Designing a minibinder against a C-deglycosylation enzyme beta subunit

The target is the beta subunit of a C-deglycosylation enzyme from Sphingomonadales, or possibly one domain of it. The site consists of loops rich in aromatic residues, a short stretch of strand and a few charged side chains.

Target sequence: MFDKYILVDGSLRETADGFAFDAMLGYYRGLGLSMIEDLVVSIDGDPVSRDAISFDEGKGPITLDDMEQAYDRRWPFGNKATIAVKRPEALGAGDHQLSLKEVLRISYLPFPLVAEDSKMLTLAPTAAA

Starting binder, 63 residues long: QSLAEMMVKNALENFGSPRAFLQMFEKYIQIEIDEMGEEEAEEKKLFKAFKRDVTQRLEEIIQ

Computed backbone of the complex, before any changes:
């Protein structure tokens, strides 16, 4: 899996309390959620607080802090996960520059692996209720 | 940019010697490849290509 496949095209969307997008794991083997040290997000150059992020690999949204002890959950190779961001101001329709860094603990590395992607994603003009 | 390129970047930024990293990497990535069973066949192919690509890029840098 290559970094150009980390941010999933067409996945940027508004939510009730912010926005969400889908991502792929930036490694070729699945990882337990406790091995994901950080997900660092920015949108249009604005850094997103760690506390504003939730992650959902398919078993329900979880905060980054709670992932540290989520030994019963993992992000499988090849599966999308949803990253949701709490944001009081709507993004608005149009193109947005999204950046994601996945900070991964890989067992044989003496440093965390940073797998990153940055690309323009389009938020389609839909009703922002 | 590929995962191999990202691994090389991470190694150069965080590990003191490309040659020492390459020796460690080749050893441990091969152990992971050897432990992959039939249910991980796709991952195994990707890991073999990953090992080759990282090795080639680091050898180019060392030379």
């Amino acid at each position: 899996m290559f970094d150009k496949y980390i941010l999933v095209d067409g996945s940027l969307r508004e939510t009730a309390d912010g926005f969400a997008f889908d991502a792929m794991l930036g490694y070729y083997r699945g990882l337990g959620l406790s091995m994901i040290e950080d997900l660092v997000v920015s949108i249009d150059g604005d850094p997103v607080s760690r506390d504003a992020i939730s992650f959902d690999e398919g078993k329900g949204p979880i905060t980054l802090d709670d992932m540290e002890q989520a030994y019963d959950r993992r992000w499988p190779f090849g599966n999308k996960a949803t990253i949701a961001v709490k944001r009081p101001e709507a993004l608005g329709a149009g193109d947005h520059q999204l950046s994601l860094k996945e900070v991964l603990r890989i067992s044989y590395l003496p440093f965390p692996l940073v797998a990153e992607d940055s690309k323009m994603l389009t938020l389609a003009p839909t009703a922002a209720a | 940019q590929s995962l191999a390129e990202m691994m090389v970047k991470n190694a150069l930024e965080n590990f003191g010697s490309p040659r020492a990293f390459l020796q460690m990497f080749e050893k441990y990535i091969q152990i992971e490849i050897d432990e992959m069973g039939e249910e991980e066949a796709e991952e195994k192919k990707l890991f073999k290509a990953f090992k080759r690509d990282v090795t080639q890029r680091l050898e180019e840098i060392i030379q």

Every structure and binding outcome described here is computed rather than measured. All replacements are in the binder, and each design is compared with the working design, the best one so far.

1. What happens with p.Asn10Gln and p.Phe47Met? Predicted binding is stronger. In helix 1, Gln10 keeps the hydrogen bond to the backbone of target Val114, and its packing moves from target Leu113 to that valine. In helix 3, Met47 still rests against target Tyr27 and Tyr28 but leaves target Arg29. Binder Lys9 also loses its salt bridge, so the contacts do not readily explain the gain. Both replacements enter the working design.

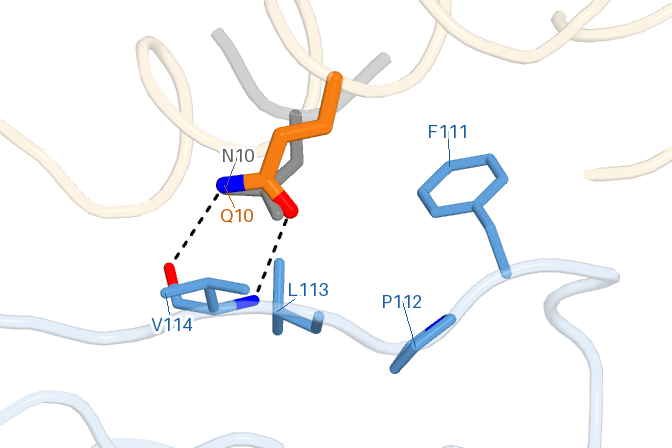
The p.Asn10Gln replacement beside target Leu113 and Val114, with the old side chain gray, the new one orange and target residues blue. Throughout, dashed lines are the polar contacts of just the one model drawn; a bond that most other predictions lack is treated as absent in the text.

2. How do p.Glu32Ile and p.Leu46Tyr fare? The pair is predicted to stabilize the complex. In helix 2, Ile32 gives up a salt bridge to target Arg29 and a hydrogen bond to target Tyr27, and lies against target Arg29 and Tyr108. Tyr46 meets target Tyr28 and Phe77, as leucine does. A ring may suit those aromatic neighbors, though neither replacement is tested alone. Both are carried forward.

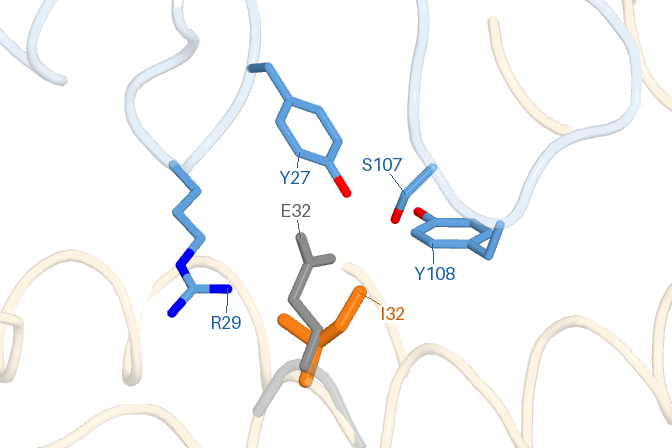
The p.Glu32Ile replacement with target Tyr27, Arg29 and Tyr108.

3. What follows from p.Glu40Gln and p.Met47Lys? By the model, this design is far less likely to bind, and no reliable pose emerges. In the working design, loop residue Glu40 forms a salt bridge with target Arg29, while Met47 touches target Tyr27 and Tyr28. Removing a negative charge and adding a positive one near that arginine is plausibly costly. Neither is kept.

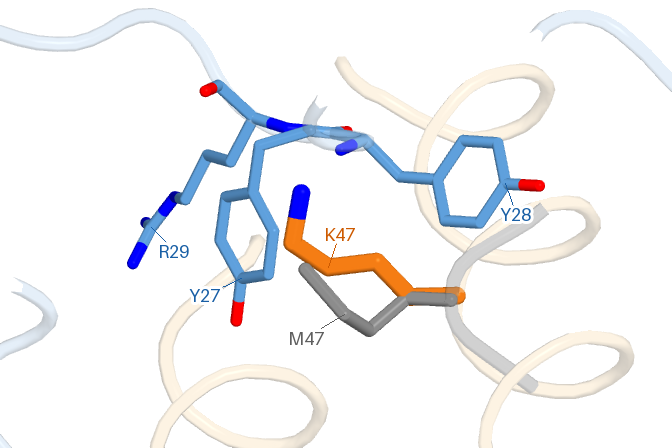
The p.Met47Lys replacement overlaid on the earlier pose, with target Tyr27, Tyr28 and Arg29.

4. What do p.Met6Lys and p.Ile32Val do? Computed binding goes down sharply. Lys6 trades methionine's packing against target Ala115 and Glu116 for a salt bridge to the latter, while Val32 retains target Arg29 and Tyr108. The ion pair may not repay the loss of nonpolar surface. The working design stands.

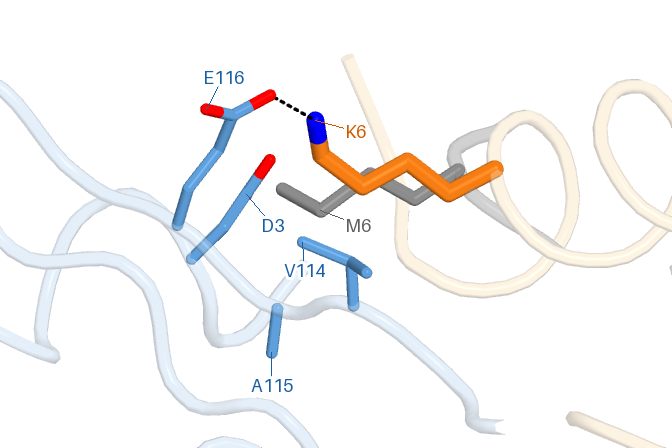
The p.Met6Lys replacement near target Ala115 and Glu116.

5. What about p.Asn14Asp and p.Phe15His? Predicted binding is much weaker, and the pair is dropped. Asn14 and Phe15 normally touch target Phe111 and Pro110, respectively, but the variant cannot be placed with confidence. A charge and a more polar ring probably suit this hydrophobic loop poorly.

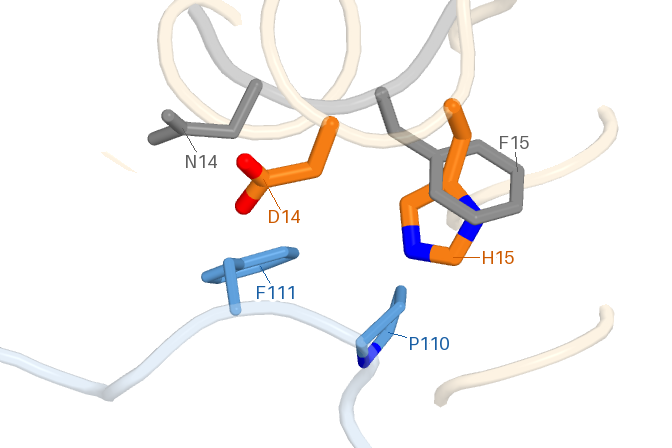
The p.Asn14Asp and p.Phe15His replacements overlaid on the earlier pose, with target Pro110 and Phe111.

6. How does the complex respond to p.Phe15Ile and p.Phe50Leu? They are predicted to destabilize it greatly and are set aside. The original rings contact target Pro110 and Tyr28, respectively; the new contacts are uncertain. Both new side chains are hydrophobic, suggesting that size or ring shape matters at one or both positions.

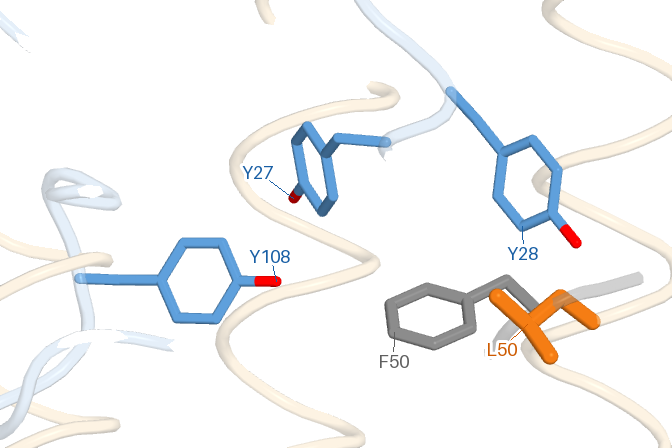
The p.Phe50Leu replacement overlaid on the earlier pose, with target Tyr27, Tyr28 and Tyr108.

7. Where do p.Phe15Pro and p.Glu43Gln lead? Computed binding falls steeply, leaving no trustworthy pose. The working design, which stays, has Phe15 on target Pro110 and Glu43 on target Tyr28 and Phe77. Proline lacks a backbone amide hydrogen and may distort helix 1, although losing the charge at position 43 could also contribute.

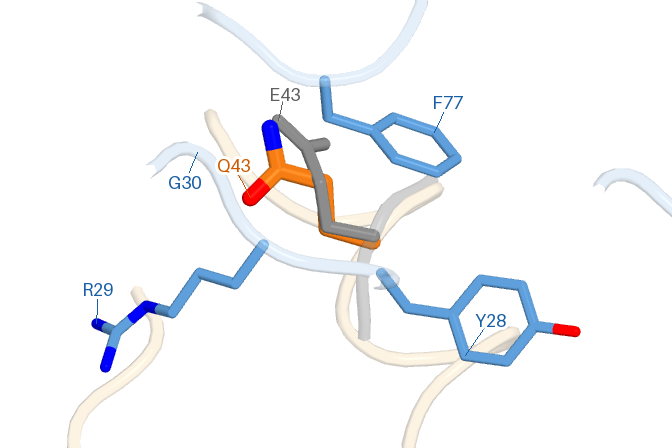
The p.Glu43Gln replacement overlaid on the earlier pose, with target Tyr28, Arg29 and Phe77.

8. What comes of p.Ala11Pro and p.Tyr28His? The model makes binding much less likely, so both are discarded. Binder Ala11 only grazes target Phe111, and binder Tyr28 leans on target Tyr108. The variant's placement is unresolved, but proline may disrupt helix 1, and histidine offers a smaller, more polar ring.

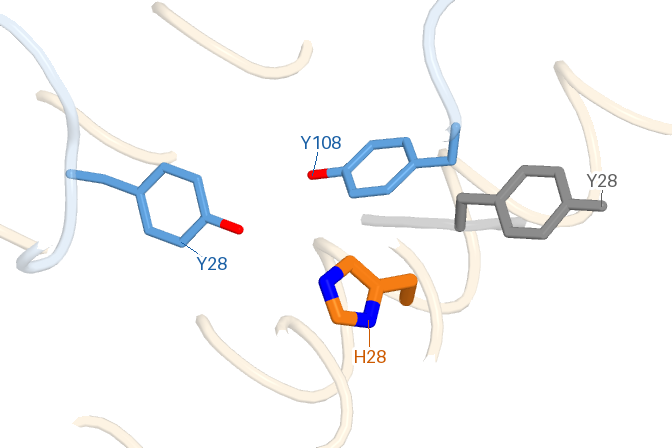
The binder's p.Tyr28His replacement with target Tyr28 and Tyr108.

9. How does a design with p.Phe21Met and p.Phe50Arg compare? Its predicted binding is far weaker, with no dependable pose. It loses the Phe21 ring that meets target Leu109 and Phe111, and the Phe50 ring that meets target Tyr28. Flexible side chains, one of them charged, may fill these spaces poorly. Both phenylalanines stay.

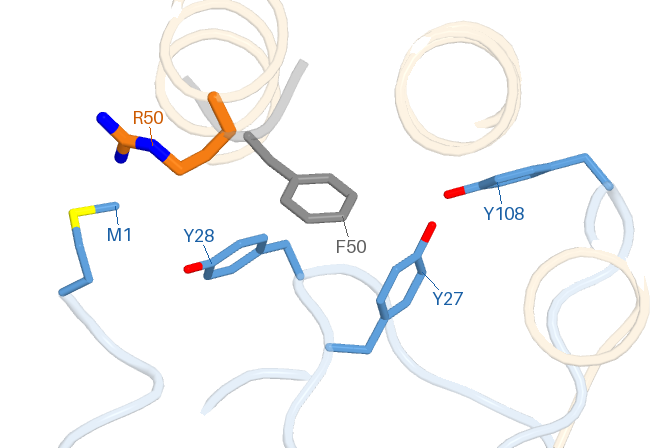
The p.Phe50Arg replacement overlaid on the earlier pose, with target Tyr27, Tyr28 and Tyr108.

10. What is the effect of p.Phe21Tyr and p.Glu40Tyr? They are predicted to destabilize the complex severely and are not adopted. The new contacts cannot be established. Tyr21 may bring a hydroxyl into the nonpolar contact with target Leu109 and Phe111, and Tyr40 cannot reproduce the salt bridge to target Arg29.

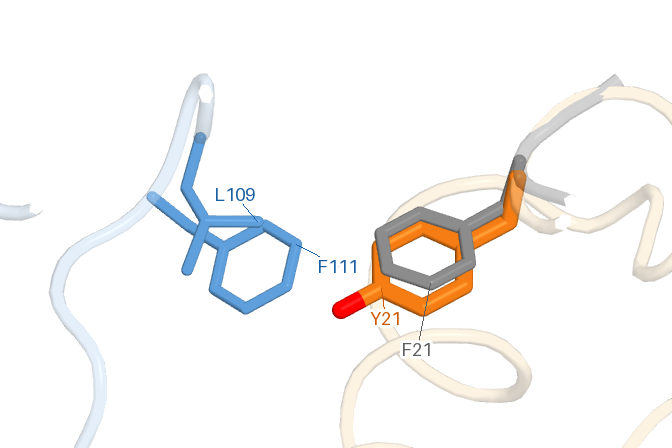
The p.Phe21Tyr replacement overlaid on the earlier pose, with target Leu109 and Phe111.

11. What results from p.Ile32Glu and p.Met47Tyr? Computed binding goes down a long way. Glu32 regains its salt bridge to target Arg29. Tyr47 keeps methionine's partners, adding a hydrogen bond to target Tyr27 and contact with target Arg29. However, binder Met6 loses target Glu116, and binder Ile29 loses target Tyr108, so the bulkier ring may shift the fit. The working design is unchanged.

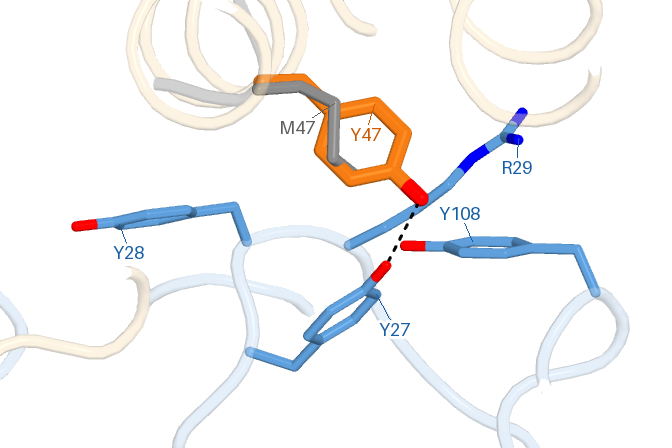
The p.Met47Tyr replacement with target Tyr27, Tyr28 and Arg29.

12. How do p.Leu22Lys and p.Ile32Glu turn out? This design is more likely to bind, by the model. Position 22, in helix 2, has no lasting target contact before or after. Glu32 keeps target Tyr108 but loses isoleucine's packing against target Arg29, with no salt bridge here. These contacts leave the gain unexplained. Both replacements join the working design.

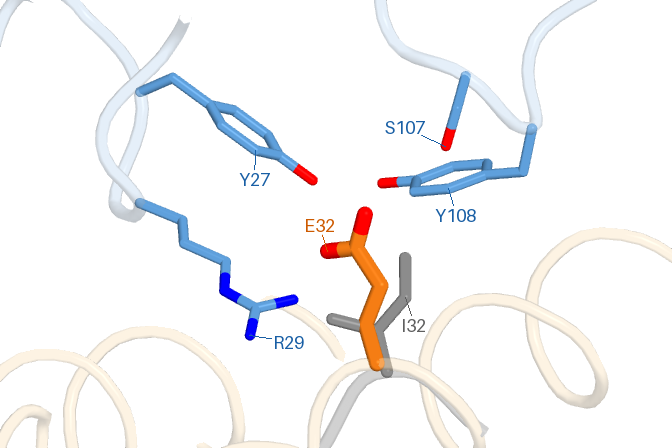
The p.Ile32Glu replacement with target Arg29 and Tyr108.

13. What happens with p.Glu40Lys and p.Phe50Tyr? Predicted binding is much weaker. The salt bridge at position 40 gives way to a positive charge close to target Arg29 and Arg74, while Tyr50 keeps target Tyr28 and adds target Tyr27. Repulsion is a likely cause, though the added hydroxyl may also cost something. Neither is retained.

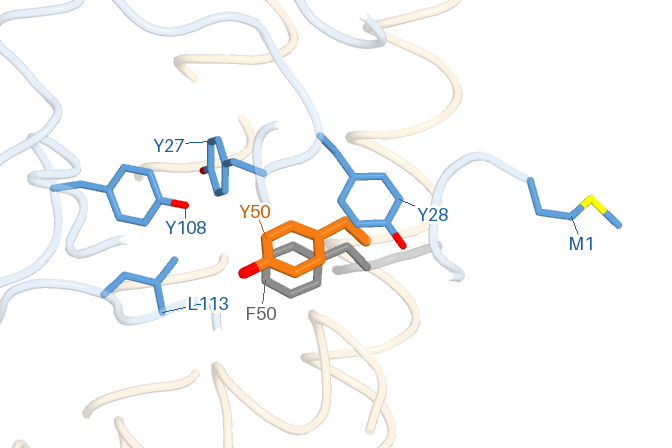
The p.Phe50Tyr replacement with target Tyr27, Tyr28 and Tyr108.

14. What about p.Leu3Met and p.Asp53Glu? Computed binding goes down, and the pair is left behind. Met3 keeps target Tyr28 and reaches target Gly26, but loses target Tyr27 and the backbone hydrogen bond to target Asp3. Position 53 has no steady partner in either form, which points tentatively to position 3.

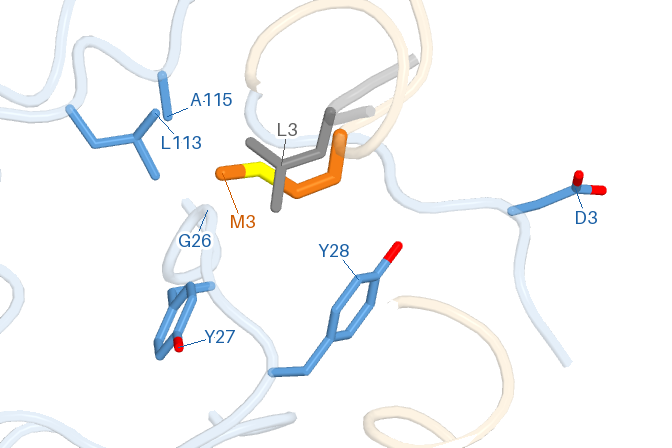
The p.Leu3Met replacement with target Asp3, Gly26, Tyr27 and Tyr28.

15. How do p.Ser2His and p.Tyr28Met affect the complex? They are predicted to destabilize it. His2 makes a backbone hydrogen bond to target Asp3, which serine only brushes, and Met28 preserves the contact with target Tyr108. Losing aromatic packing may outweigh the new bond. The working design remains.

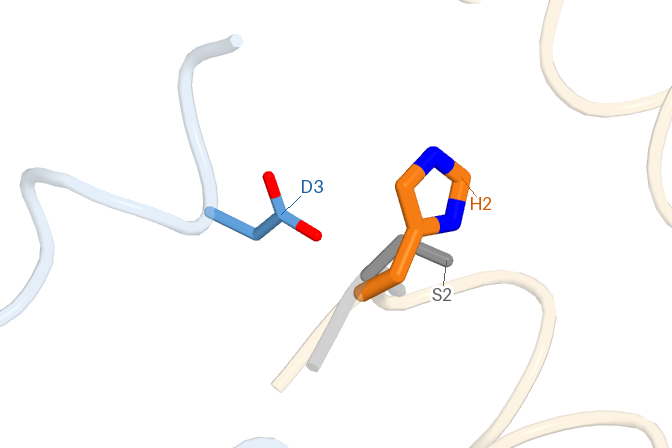
The p.Ser2His replacement beside target Asp3.

16. What do p.Met6Phe and p.Met24Phe bring? Predicted binding is weaker, so both methionines stay. Phe6 retains target Ala115 and Glu116, and Phe24 turns a glancing contact with target Tyr108 and Pro110 into fuller packing. The contacts offer no clear reason for the loss.

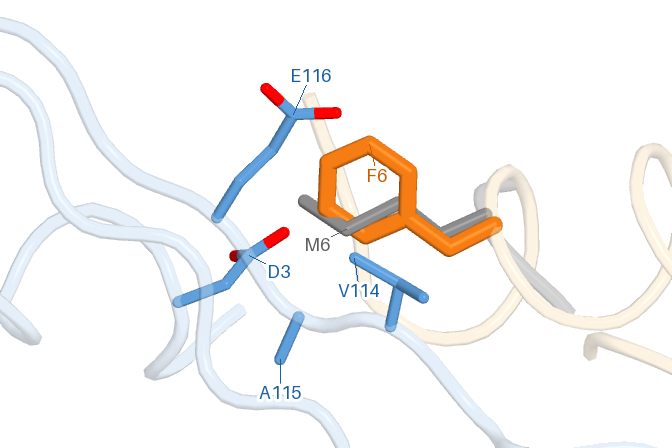
The p.Met6Phe replacement near target Ala115 and Glu116.

17. How does a design with p.Ala11Gly and p.Tyr46Phe fare? Computed binding is about the same. Gly11, like alanine, hardly meets target Phe111, and Phe46 keeps target Tyr28 and Phe77. The hydroxyl at position 46 seems dispensable, unless the two effects cancel. Neither replacement is taken up.

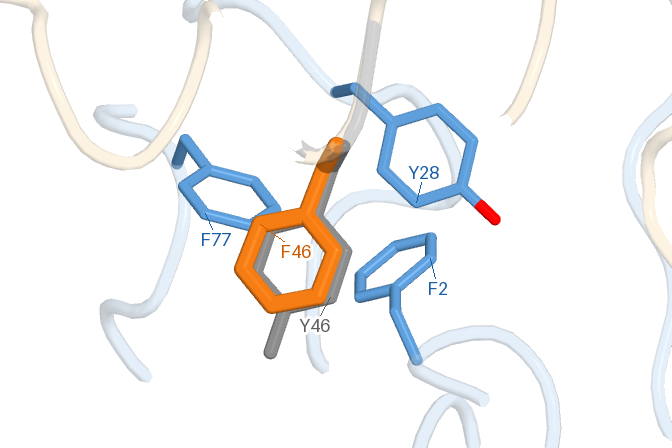
The p.Tyr46Phe replacement with target Tyr28 and Phe77.

Design 12 is the best overall, with a confidently modelled interface and far stronger predicted binding than the start. It carries p.Asn10Gln, p.Leu22Lys, p.Leu46Tyr and p.Phe47Met, with position 32 back at its original glutamate.

Final sequence: QSLAEMMVKQALENFGSPRAFKQMFEKYIQIEIDEMGEEEAEEKKYMKAFKRDVTQRLEEIIQ

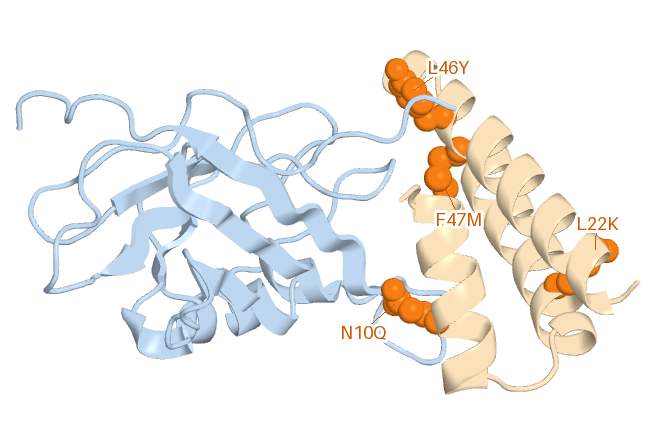
The whole final complex, with the target pale blue, the binder pale orange and side chains that differ from the start as orange spheres.

Because the replacements come in pairs, preferences at single positions are inferences. The predictions favor aromatic binder residues along the target loop from Tyr108 to Phe111, namely Phe15, Phe21, Phe25 and Tyr28. Around target Tyr27, Tyr28 and Phe77, they favor binder Leu3, a flexible Met47, Phe50 and either tyrosine or phenylalanine at 46. Along the target strand, binder Met6 and Met7 supply nonpolar packing, and Gln10 hydrogen-bonds to the backbone. Target Arg29 appears best served by an acidic residue at binder position 40, while position 32 can take glutamate or isoleucine, depending on context.

The predictions argue against positive charge at binder positions 6, 40, 47 and 50, proline in helix 1, extra polarity facing target Pro110 and Phe111, and bulky rings in place of the binder's methionines at 6, 24 and 47.